# Designing a minibinder for proteasome assembly chaperone 4

The target is proteasome assembly chaperone 4 from Eurotiales fungi, a protein that helps build the proteasome core.

Target sequence: MASPAIATAPSTASPTPQEISFPLPQALHTTAHIHLTRLATCATVFLASSSTPGDAAGSGSGSLKPMGSLVYAMPDLKNPSQPLSTILYSAPSSVEYTTRVAKILARRMRVPVYVGCSIDPVALGLMVEEEMEGVRRVVEVVMERWEKY

The site spans the target strands carrying Leu70, Tyr72, Leu88 and Tyr114, and the loops around Thr41 and Leu77. A 94-residue binder meets it with two helices and its third strand.

Starting binder: MRRRVTVKLYVPEGGEYLDPEELFEIFMEGAEEIVKELIENGLDEDDIITLELYMRDEDSDEETLVFRATKNPREWEKLLDNFKEWKELEKRRR

Computed backbone of the complex, before any changes:
């Protein structure tokens, strides 16, 4: 039976969350998990890592992991080359990583962004350059999905 | 002399179901009022203002920190001004 061919009206922007997983560069057996939501004039991005391929699926259950850092960043409308940020919740192990991701995303997305992140590069054994490779990959993955909205 | 001022705000009951954007709006509304009052009462650019947003557990006496931001008065004003401009842009896109 053929489906009705009635075109639905174009929906207004829906805040449909997207979930993305990918191997974190240079971090053995580590998967990065991203939860991206586009809102009317801002975005939310939550980042976490897991150390076994199966852990993200069930072990230790989801959102009970230690709270990471939360940073709000936005383009400065009077000086757009320099995004503003503020730390809203600080975990020392992740706050610098979280702030860097947030400022880059605010500049690339050109809207305010909330970034929550529990990635601890020291605990993952990452050298500074390896950490930066991970940041670049996270931004790349987020922007790829952002541009498809 | 550099002063450090800390002010606590509380999420209304039922706030555990609010998303981070809604919680941040509550925080920034409180911040605007408090920062304006502190500056009018003579805080200068060397001072540090910390605002903390807490959530109380209805079943216990525990308080859980939701947001903490620490900035001097100029940084607070810049953040608040930009936030208000972004909210105005949101209205114009209706």
């Amino acid at each position: 039976m053929a489906s009705p061919a009635i075109a639905t009206a174009p929906s207004t922007a829906s805040p449909t969350p997207q979930e993305i997983s990918f191997p974190l560069p240079q971090a053995l057996h580590t998967t990065a998990h991203i939860h991206l939501t586009r809102l009317a004039t801002c975005a939310t991005v939550f980042l976490a890592s897991s150390s076994t391929p199966g852990d993200a699926a069930g072990s230790g259950s989801g959102s009970l992991k230690p709270m990471g850092s939360l940073v709000y960043a936005m383009p400065d409308l009077k000086n757009p080359s320099q995004p503003l940020s503020t730390i809203l919740y600080s975990a020392p192990s992740s706050v610098e990583y979280t702030t860097r991701v947030a400022k880059i995303l605010a500049r690339r997305m050109r809207v305010p962004v909330y970034v929550g992140c529990s990635i601890d590069p020291v605990a993952l054994g990452l050298m500074v350059e390896e950490e930066m490779e991970g940041v670049r990959r996270v931004v790349e993955v987020v922007m790829e999905r952002w541009e498809k909205y | 002399m550099r002063r450090r001022v800390t002010v606590k705000l509380y999420v209304p009951e039922g706030g555990e179901y609010l998303d981070p954007e809604e919680l941040f709006e509550i925080f920034m509304e409180g911040a605007e009022e408090i920062v304006k009052e502190l500056i009018e009462n003579g805080l200068d650019e060397d001072d540090i203002i910390t605002l903390e947003l807490y959530m109380r557990d209805e079943d216990s006496d525990e308080e859980t920190l939701v947001f903490r931001a620490t900035k001097n008065p100029r940084e607070w004003e810049k953040l608040l001004d930009n936030f208000k401009e972004w909210k105005e842009l949101e209205k114009r896109r209706r």

All structures and outcomes here are computed, with no experimental check. Replacements are always in the binder, and each design is compared with the parent sequence, the best one so far.

## The third strand and first helix

Design 1. Binder Lys71 rests on target Thr86 and hydrogen-bonds to the Ser85 backbone. True or false: Lys71Phe costs some binding?

Prediction: False; it gains binding, and Phe71 is carried forward. The hydrogen bond goes, but the Thr86 contact stays, and binder Pro20 reaches target Tyr114. A ring probably covers the threonine better than a flexible, charged chain.

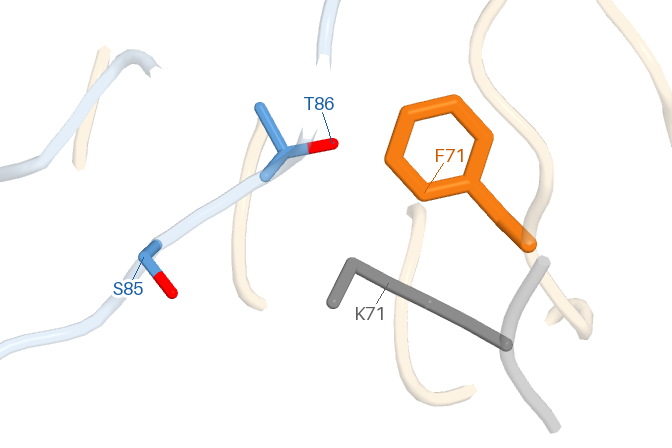
Lys71Phe beside target Ser85 and Thr86, with the old side chain gray, the new one orange and target residues blue. Dashes in these pictures mark polar contacts in a single prediction; a bond that most other predictions lack is treated as absent in the text.

Design 2. Binder Glu21, in the first helix, lies against target Leu39, Cys42 and Tyr114. Determine whether binding rises after Glu21Pro.

Prediction: Yes, it rises, and Pro21 is kept. It retains these neighbors and adds target Thr44, while binder Pro20 meets target Phe46. Proline fits well near a helix's start and probably suits this largely nonpolar patch better than a charge.

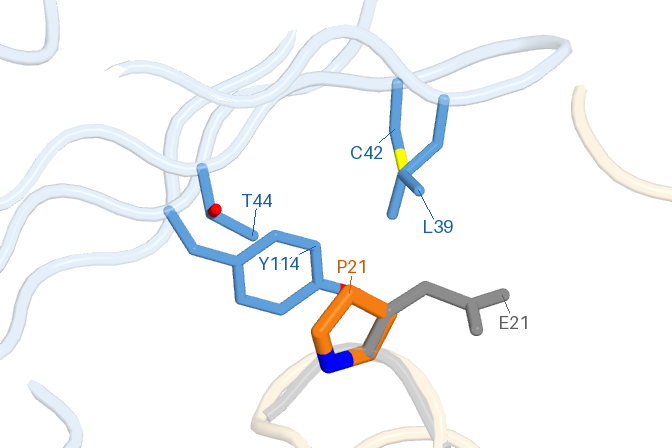
Glu21Pro with target Leu39, Cys42, Thr44 and Tyr114.

Design 3. On the third strand, binder Leu65 touches target Tyr89. Does Leu65Phe bind more tightly or more loosely than the parent sequence?

Prediction: More loosely, so Leu65 stays. Phenylalanine still touches Tyr89, and the contacts do not explain the decline.

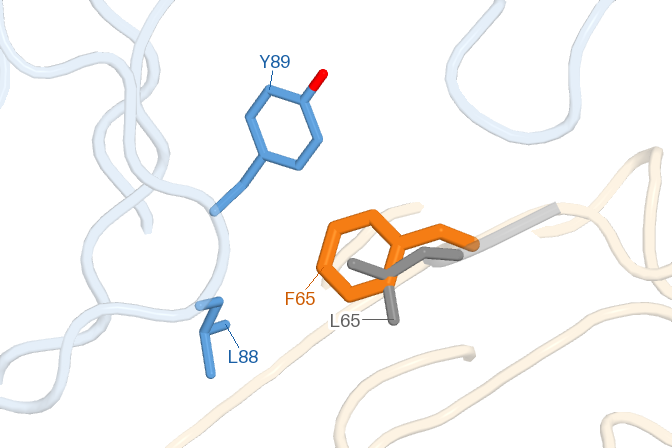
Leu65Phe near target Leu88 and Tyr89, with the old binder laid onto the new pose.

Design 4. Binder Phe67 sits against target Leu70 and Leu88. True or false: Phe67Val weakens binding?

Prediction: True, and the loss is large. Valine reaches only Leu88. Although binder Pro20 now meets target Leu70, the shorter side chain probably leaves a hydrophobic space underfilled.

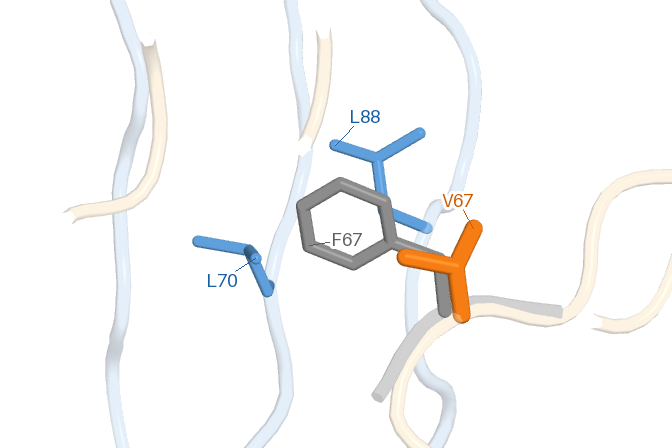
Phe67Val with target Leu70 and Leu88.

Design 5. Binder Val66 only grazes target Leu88 and Tyr89. Determine whether Val66Leu improves binding.

Prediction: No, it stays flat, and Val66 remains. Leucine makes equally little contact, suggesting a position peripheral to the interface.

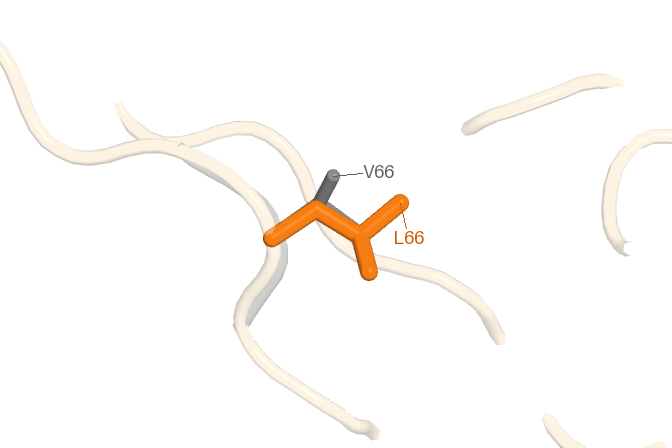
Val66Leu, with no target residue close enough to be drawn.

## The second helix and neighboring surfaces

Design 6. Late in the second helix, binder Glu90 leans on target Thr41. Is binding tighter or looser with Glu90Asp?

Prediction: Neither; it binds about as well, and is not adopted. Aspartate adds a hydrogen bond to Thr41, while binder Pro20 leaves target Phe46. A bond at this edge may gain little over bonding to water.

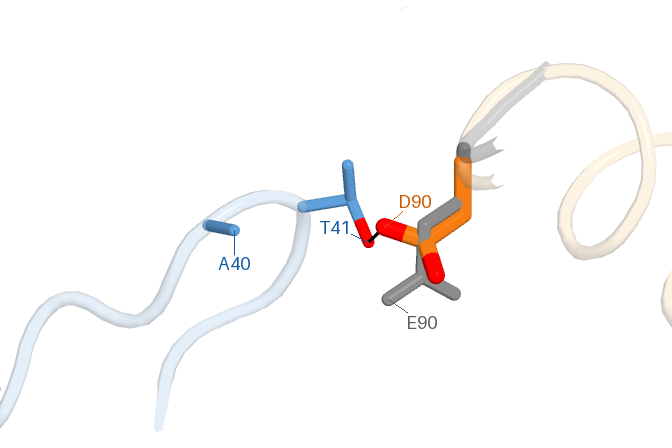
Glu90Asp beside target Ala40 and Thr41.

Design 7. Binder Phe24 contacts target Tyr72, Leu88 and Tyr114. Binder Phe83 brushes target Tyr72 and Met74, while binder Glu85 and Leu89 rest on target Leu77. True or false: Phe24Tyr + Phe83Leu + Glu85Ala + Leu89Phe costs binding?

Prediction: True, much binding is lost. Tyr24 leaves Tyr114 and hydrogen-bonds to target Thr86, Leu83 only skims Met74, and Ala85 and Phe89 hardly reach Leu77. Packing seems to loosen in several places, but no single replacement can be blamed.

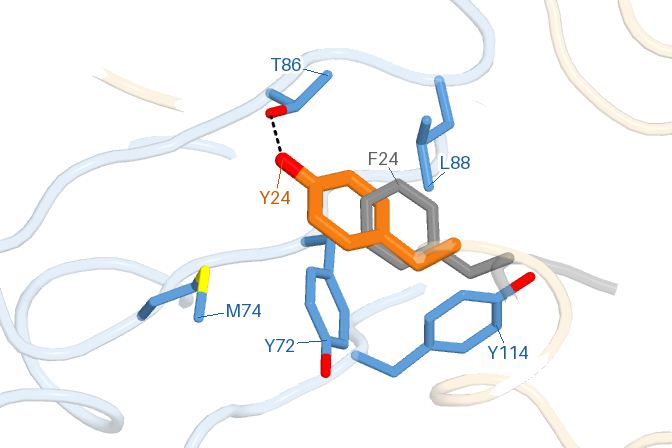
Phe24Tyr with target Tyr72, Met74, Thr86, Leu88 and Tyr114.

Design 8. Binder Phe24, Leu65 and Phe83 sit as already described, and binder Arg68 pairs backbone to backbone with target Leu88. Determine whether binding rises after Phe24Tyr + Leu65Val + Arg68Gln + Phe83Ile.

Prediction: No, it holds level, and the parent sequence stands. Tyr24 keeps the phenylalanine's partners this time, so tyrosine can fit here. Val65 draws back from target Tyr89, Ile83 settles on target Met74, and Gln68 preserves the pairing, which uses no side-chain atoms.

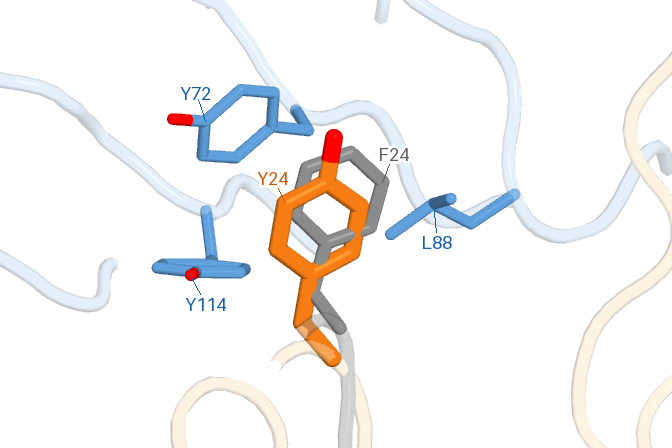
Phe24Tyr with target Tyr72, Leu88 and Tyr114.

Design 9. Binder Lys78 forms a salt bridge with target Asp76 and touches Leu84. Does Lys78Tyr tighten or loosen binding?

Prediction: Neither, so Lys78 stays. Tyrosine hydrogen-bonds to Asp76 and lies against both residues, apparently making up for the lost charge pair.

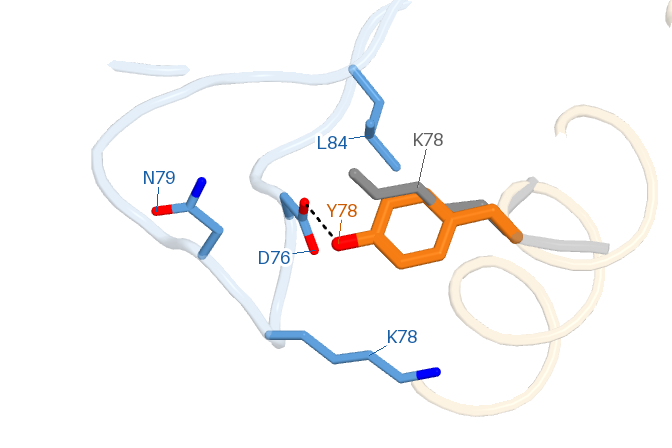
Lys78Tyr near target Asp76, Lys78, Asn79 and Leu84.

Design 10. Binder Glu90 still adjoins target Thr41. True or false: Glu90Ala sacrifices some binding?

Prediction: False; binding is retained, and the parent sequence is unchanged. Even alanine reaches Thr41, so the acidic group appears dispensable.

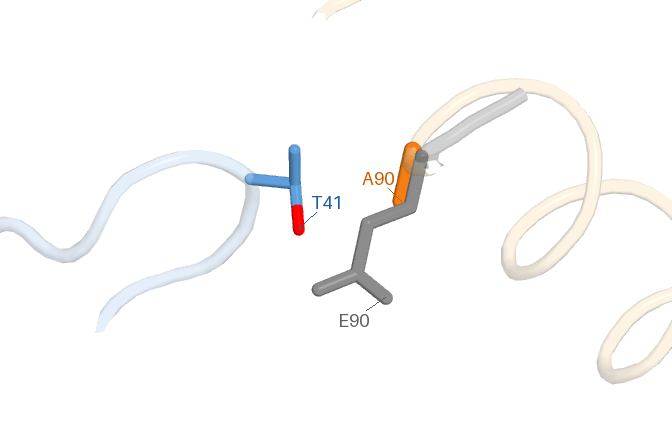
Glu90Ala beside target Thr41.

## The hydrophobic center and the rim

Design 11. Binder Phe67 bridges target Leu70 and Leu88. Determine whether Phe67His strengthens binding.

Prediction: No, it falls. Like valine, histidine keeps Leu88 but loses Leu70. Its smaller, more polar ring is probably a poor match for the leucines.

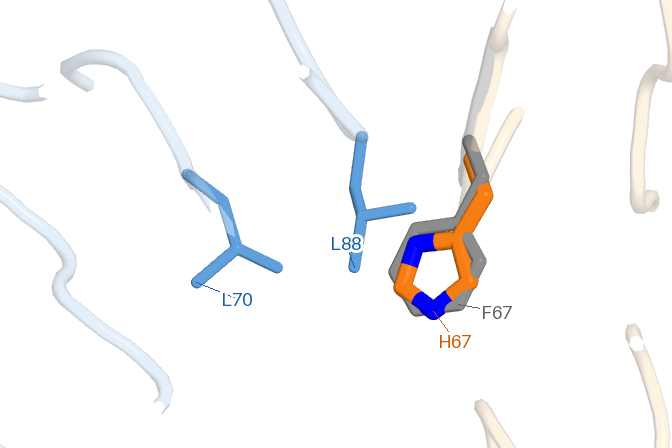
Phe67His with target Leu70 and Leu88.

Design 12. At the binder Glu90 contact with target Thr41, does Glu90Tyr give a tighter or looser hold?

Prediction: About the same hold, and Glu90 remains. The ring rests on Thr41 without finding another partner, while binder Leu89 slips off target Leu77. The extra bulk seems to have little to cover.

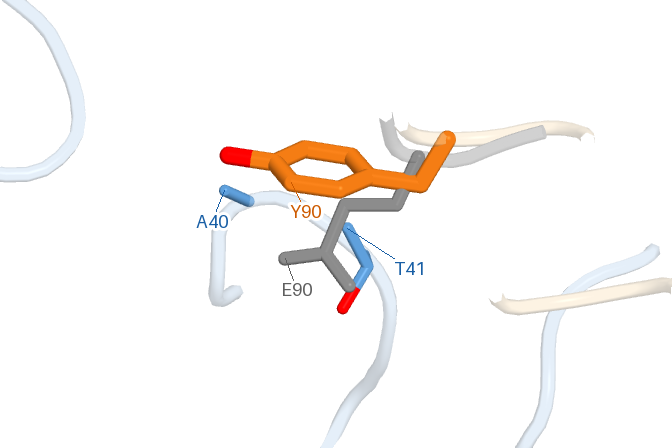
Glu90Tyr beside target Ala40 and Thr41.

Design 13. Binder Trp86 lies against target Pro75, Leu77, Val111 and Pro112 and hydrogen-bonds to the Pro75 backbone. Binder Phe27 grazes target Leu88, while Phe24 and Glu90 keep their earlier partners. True or false: Phe24Gln + Phe27Val + Trp86Phe + Glu90Tyr reduces binding?

Prediction: True, sharply, and the binder can no longer be placed reliably, so new contacts are unknown. Glu90Tyr is tolerated alone, which casts suspicion on the others. They remove aromatic bulk and tryptophan's hydrogen-bond donor, but their effects cannot be separated.

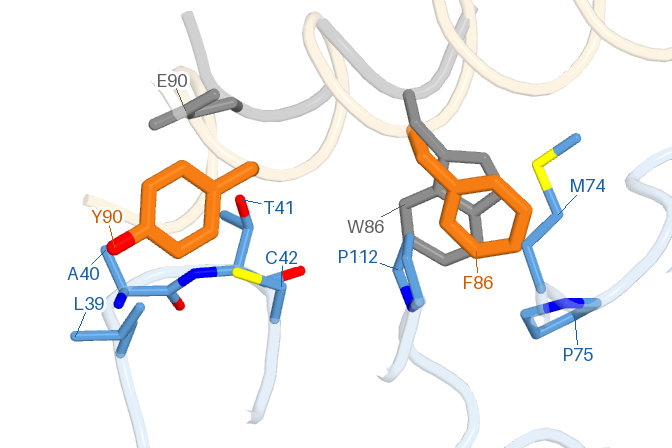
Trp86Phe and Glu90Tyr laid onto the earlier pose, near target Leu39, Ala40, Thr41, Cys42, Met74, Pro75 and Pro112.

Design 14. Binder Glu85 rests on target Leu77. Determine whether binding climbs with Glu85Gly.

Prediction: No, it is essentially unchanged, and Glu85 stays. Glycine scarcely reaches Leu77, and binder Leu89 loses it too, suggesting that these rim contacts contribute little.

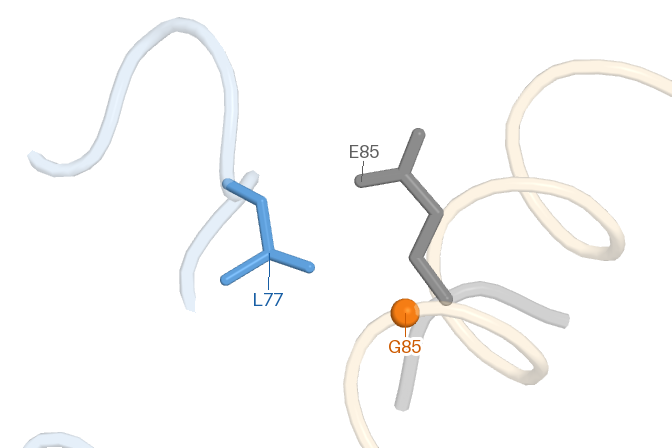
Glu85Gly beside target Leu77.

Design 15. Binder Glu90 lies on target Thr41. Would Glu90Leu bind more tightly or more loosely?

Prediction: Neither, and it is set aside. Leucine adds target Pro112, while binder Pro20 and Leu65 lose target Tyr114 and Tyr89, respectively. Side-chain chemistry seems to matter little at position 90.

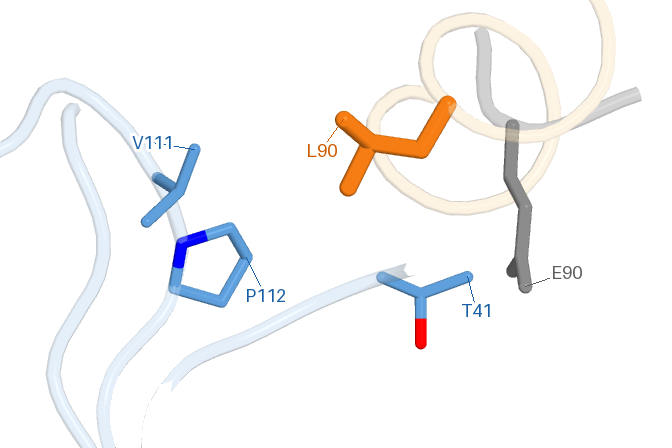
Glu90Leu with target Thr41, Val111 and Pro112.

## Along the strand edge and both helices

Design 16. Binder Leu79 contacts target Tyr72 and Met74, and binder Ala69 skims target Thr86, Ile87 and Leu88. Binder Glu32 and Pro73 have no lasting target partner. True or false: Glu32Asp + Ala69Ser + Pro73Val + Leu79Phe costs binding?

Prediction: False; it gains binding, and all four replacements are carried forward. Ser69 hydrogen-bonds to Thr86 and the Ile87 backbone. Phe79 extends to target Leu84, Ser85 and Thr86, and binder Phe83 closes onto Tyr72 and Met74. Asp32 and Val73 stay clear of the target. The new bonds and fuller packing plausibly help, though no replacement is tested alone.

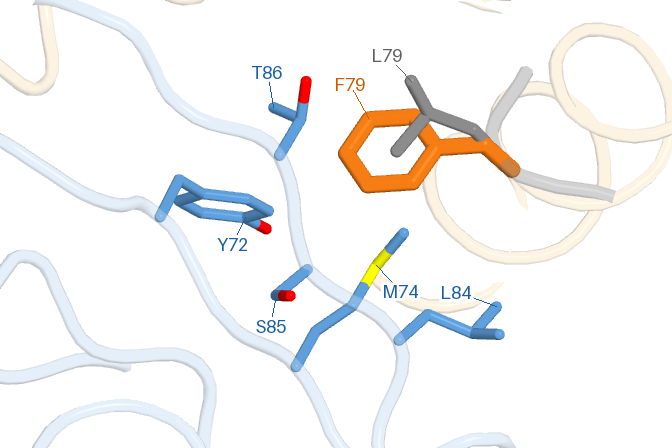
Leu79Phe with target Tyr72, Met74, Leu84, Ser85 and Thr86.

Design 17. Binder Leu89 touches target Leu77. Determine whether binding rises after Leu89Phe.

Prediction: No, it stays flat, and Leu89 is retained. The ring finds no stable target contact, again suggesting that this rim position adds little.

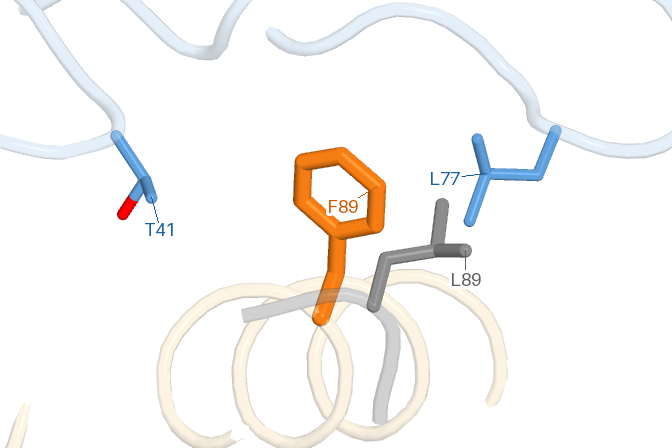
Leu89Phe near target Thr41 and Leu77.

## What this target wants from a binder

Design 16 is the overall best, predicted to bind far better than the start, with a confidently modelled interface. It carries Glu21Pro + Glu32Asp + Ala69Ser + Lys71Phe + Pro73Val + Leu79Phe.

Final binder: MRRRVTVKLYVPEGGEYLDPPELFEIFMEGADEIVKELIENGLDEDDIITLELYMRDEDSDEETLVFRSTFNVREWEKFLDNFKEWKELEKRRR

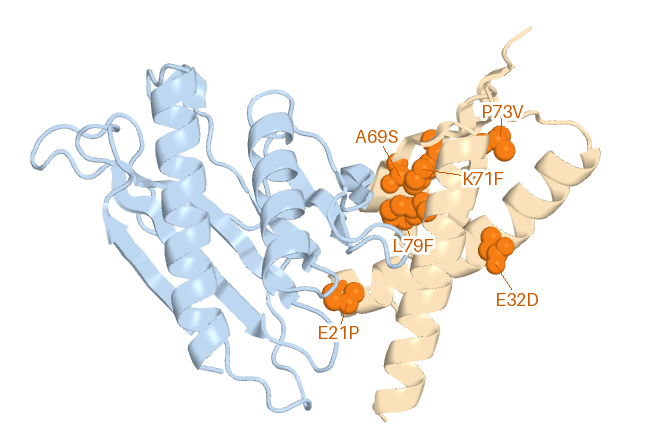
The final complex, with the target pale blue, the binder pale orange and side chains that differ from the start as orange spheres.

The predictions favor a large nonpolar ring at binder position 67 to span target Leu70 and Leu88, phenylalanine at 71 over target Thr86, and proline at 21 against target Thr44 and Tyr114. Backbone pairing between binder position 68 and target Leu88 aligns the strands.

With support only from combined replacements and modelled contacts, they also favor binder Ser69 bonding to the strand edge, aromatic rings at 24 and 79 around target Tyr72, and Trp86 against target Pro75 and Pro112. Binder Asn82, never varied, hydrogen-bonds to the backbone of target Pro75 and Leu77.

Binder positions 66, 78, 85, 89 and 90 tolerate the single replacements tried, without predicted gain. The predictions argue against a smaller or polar side chain at 67, phenylalanine at 65, and stripping aromatic bulk from 24, 27 and 86 together.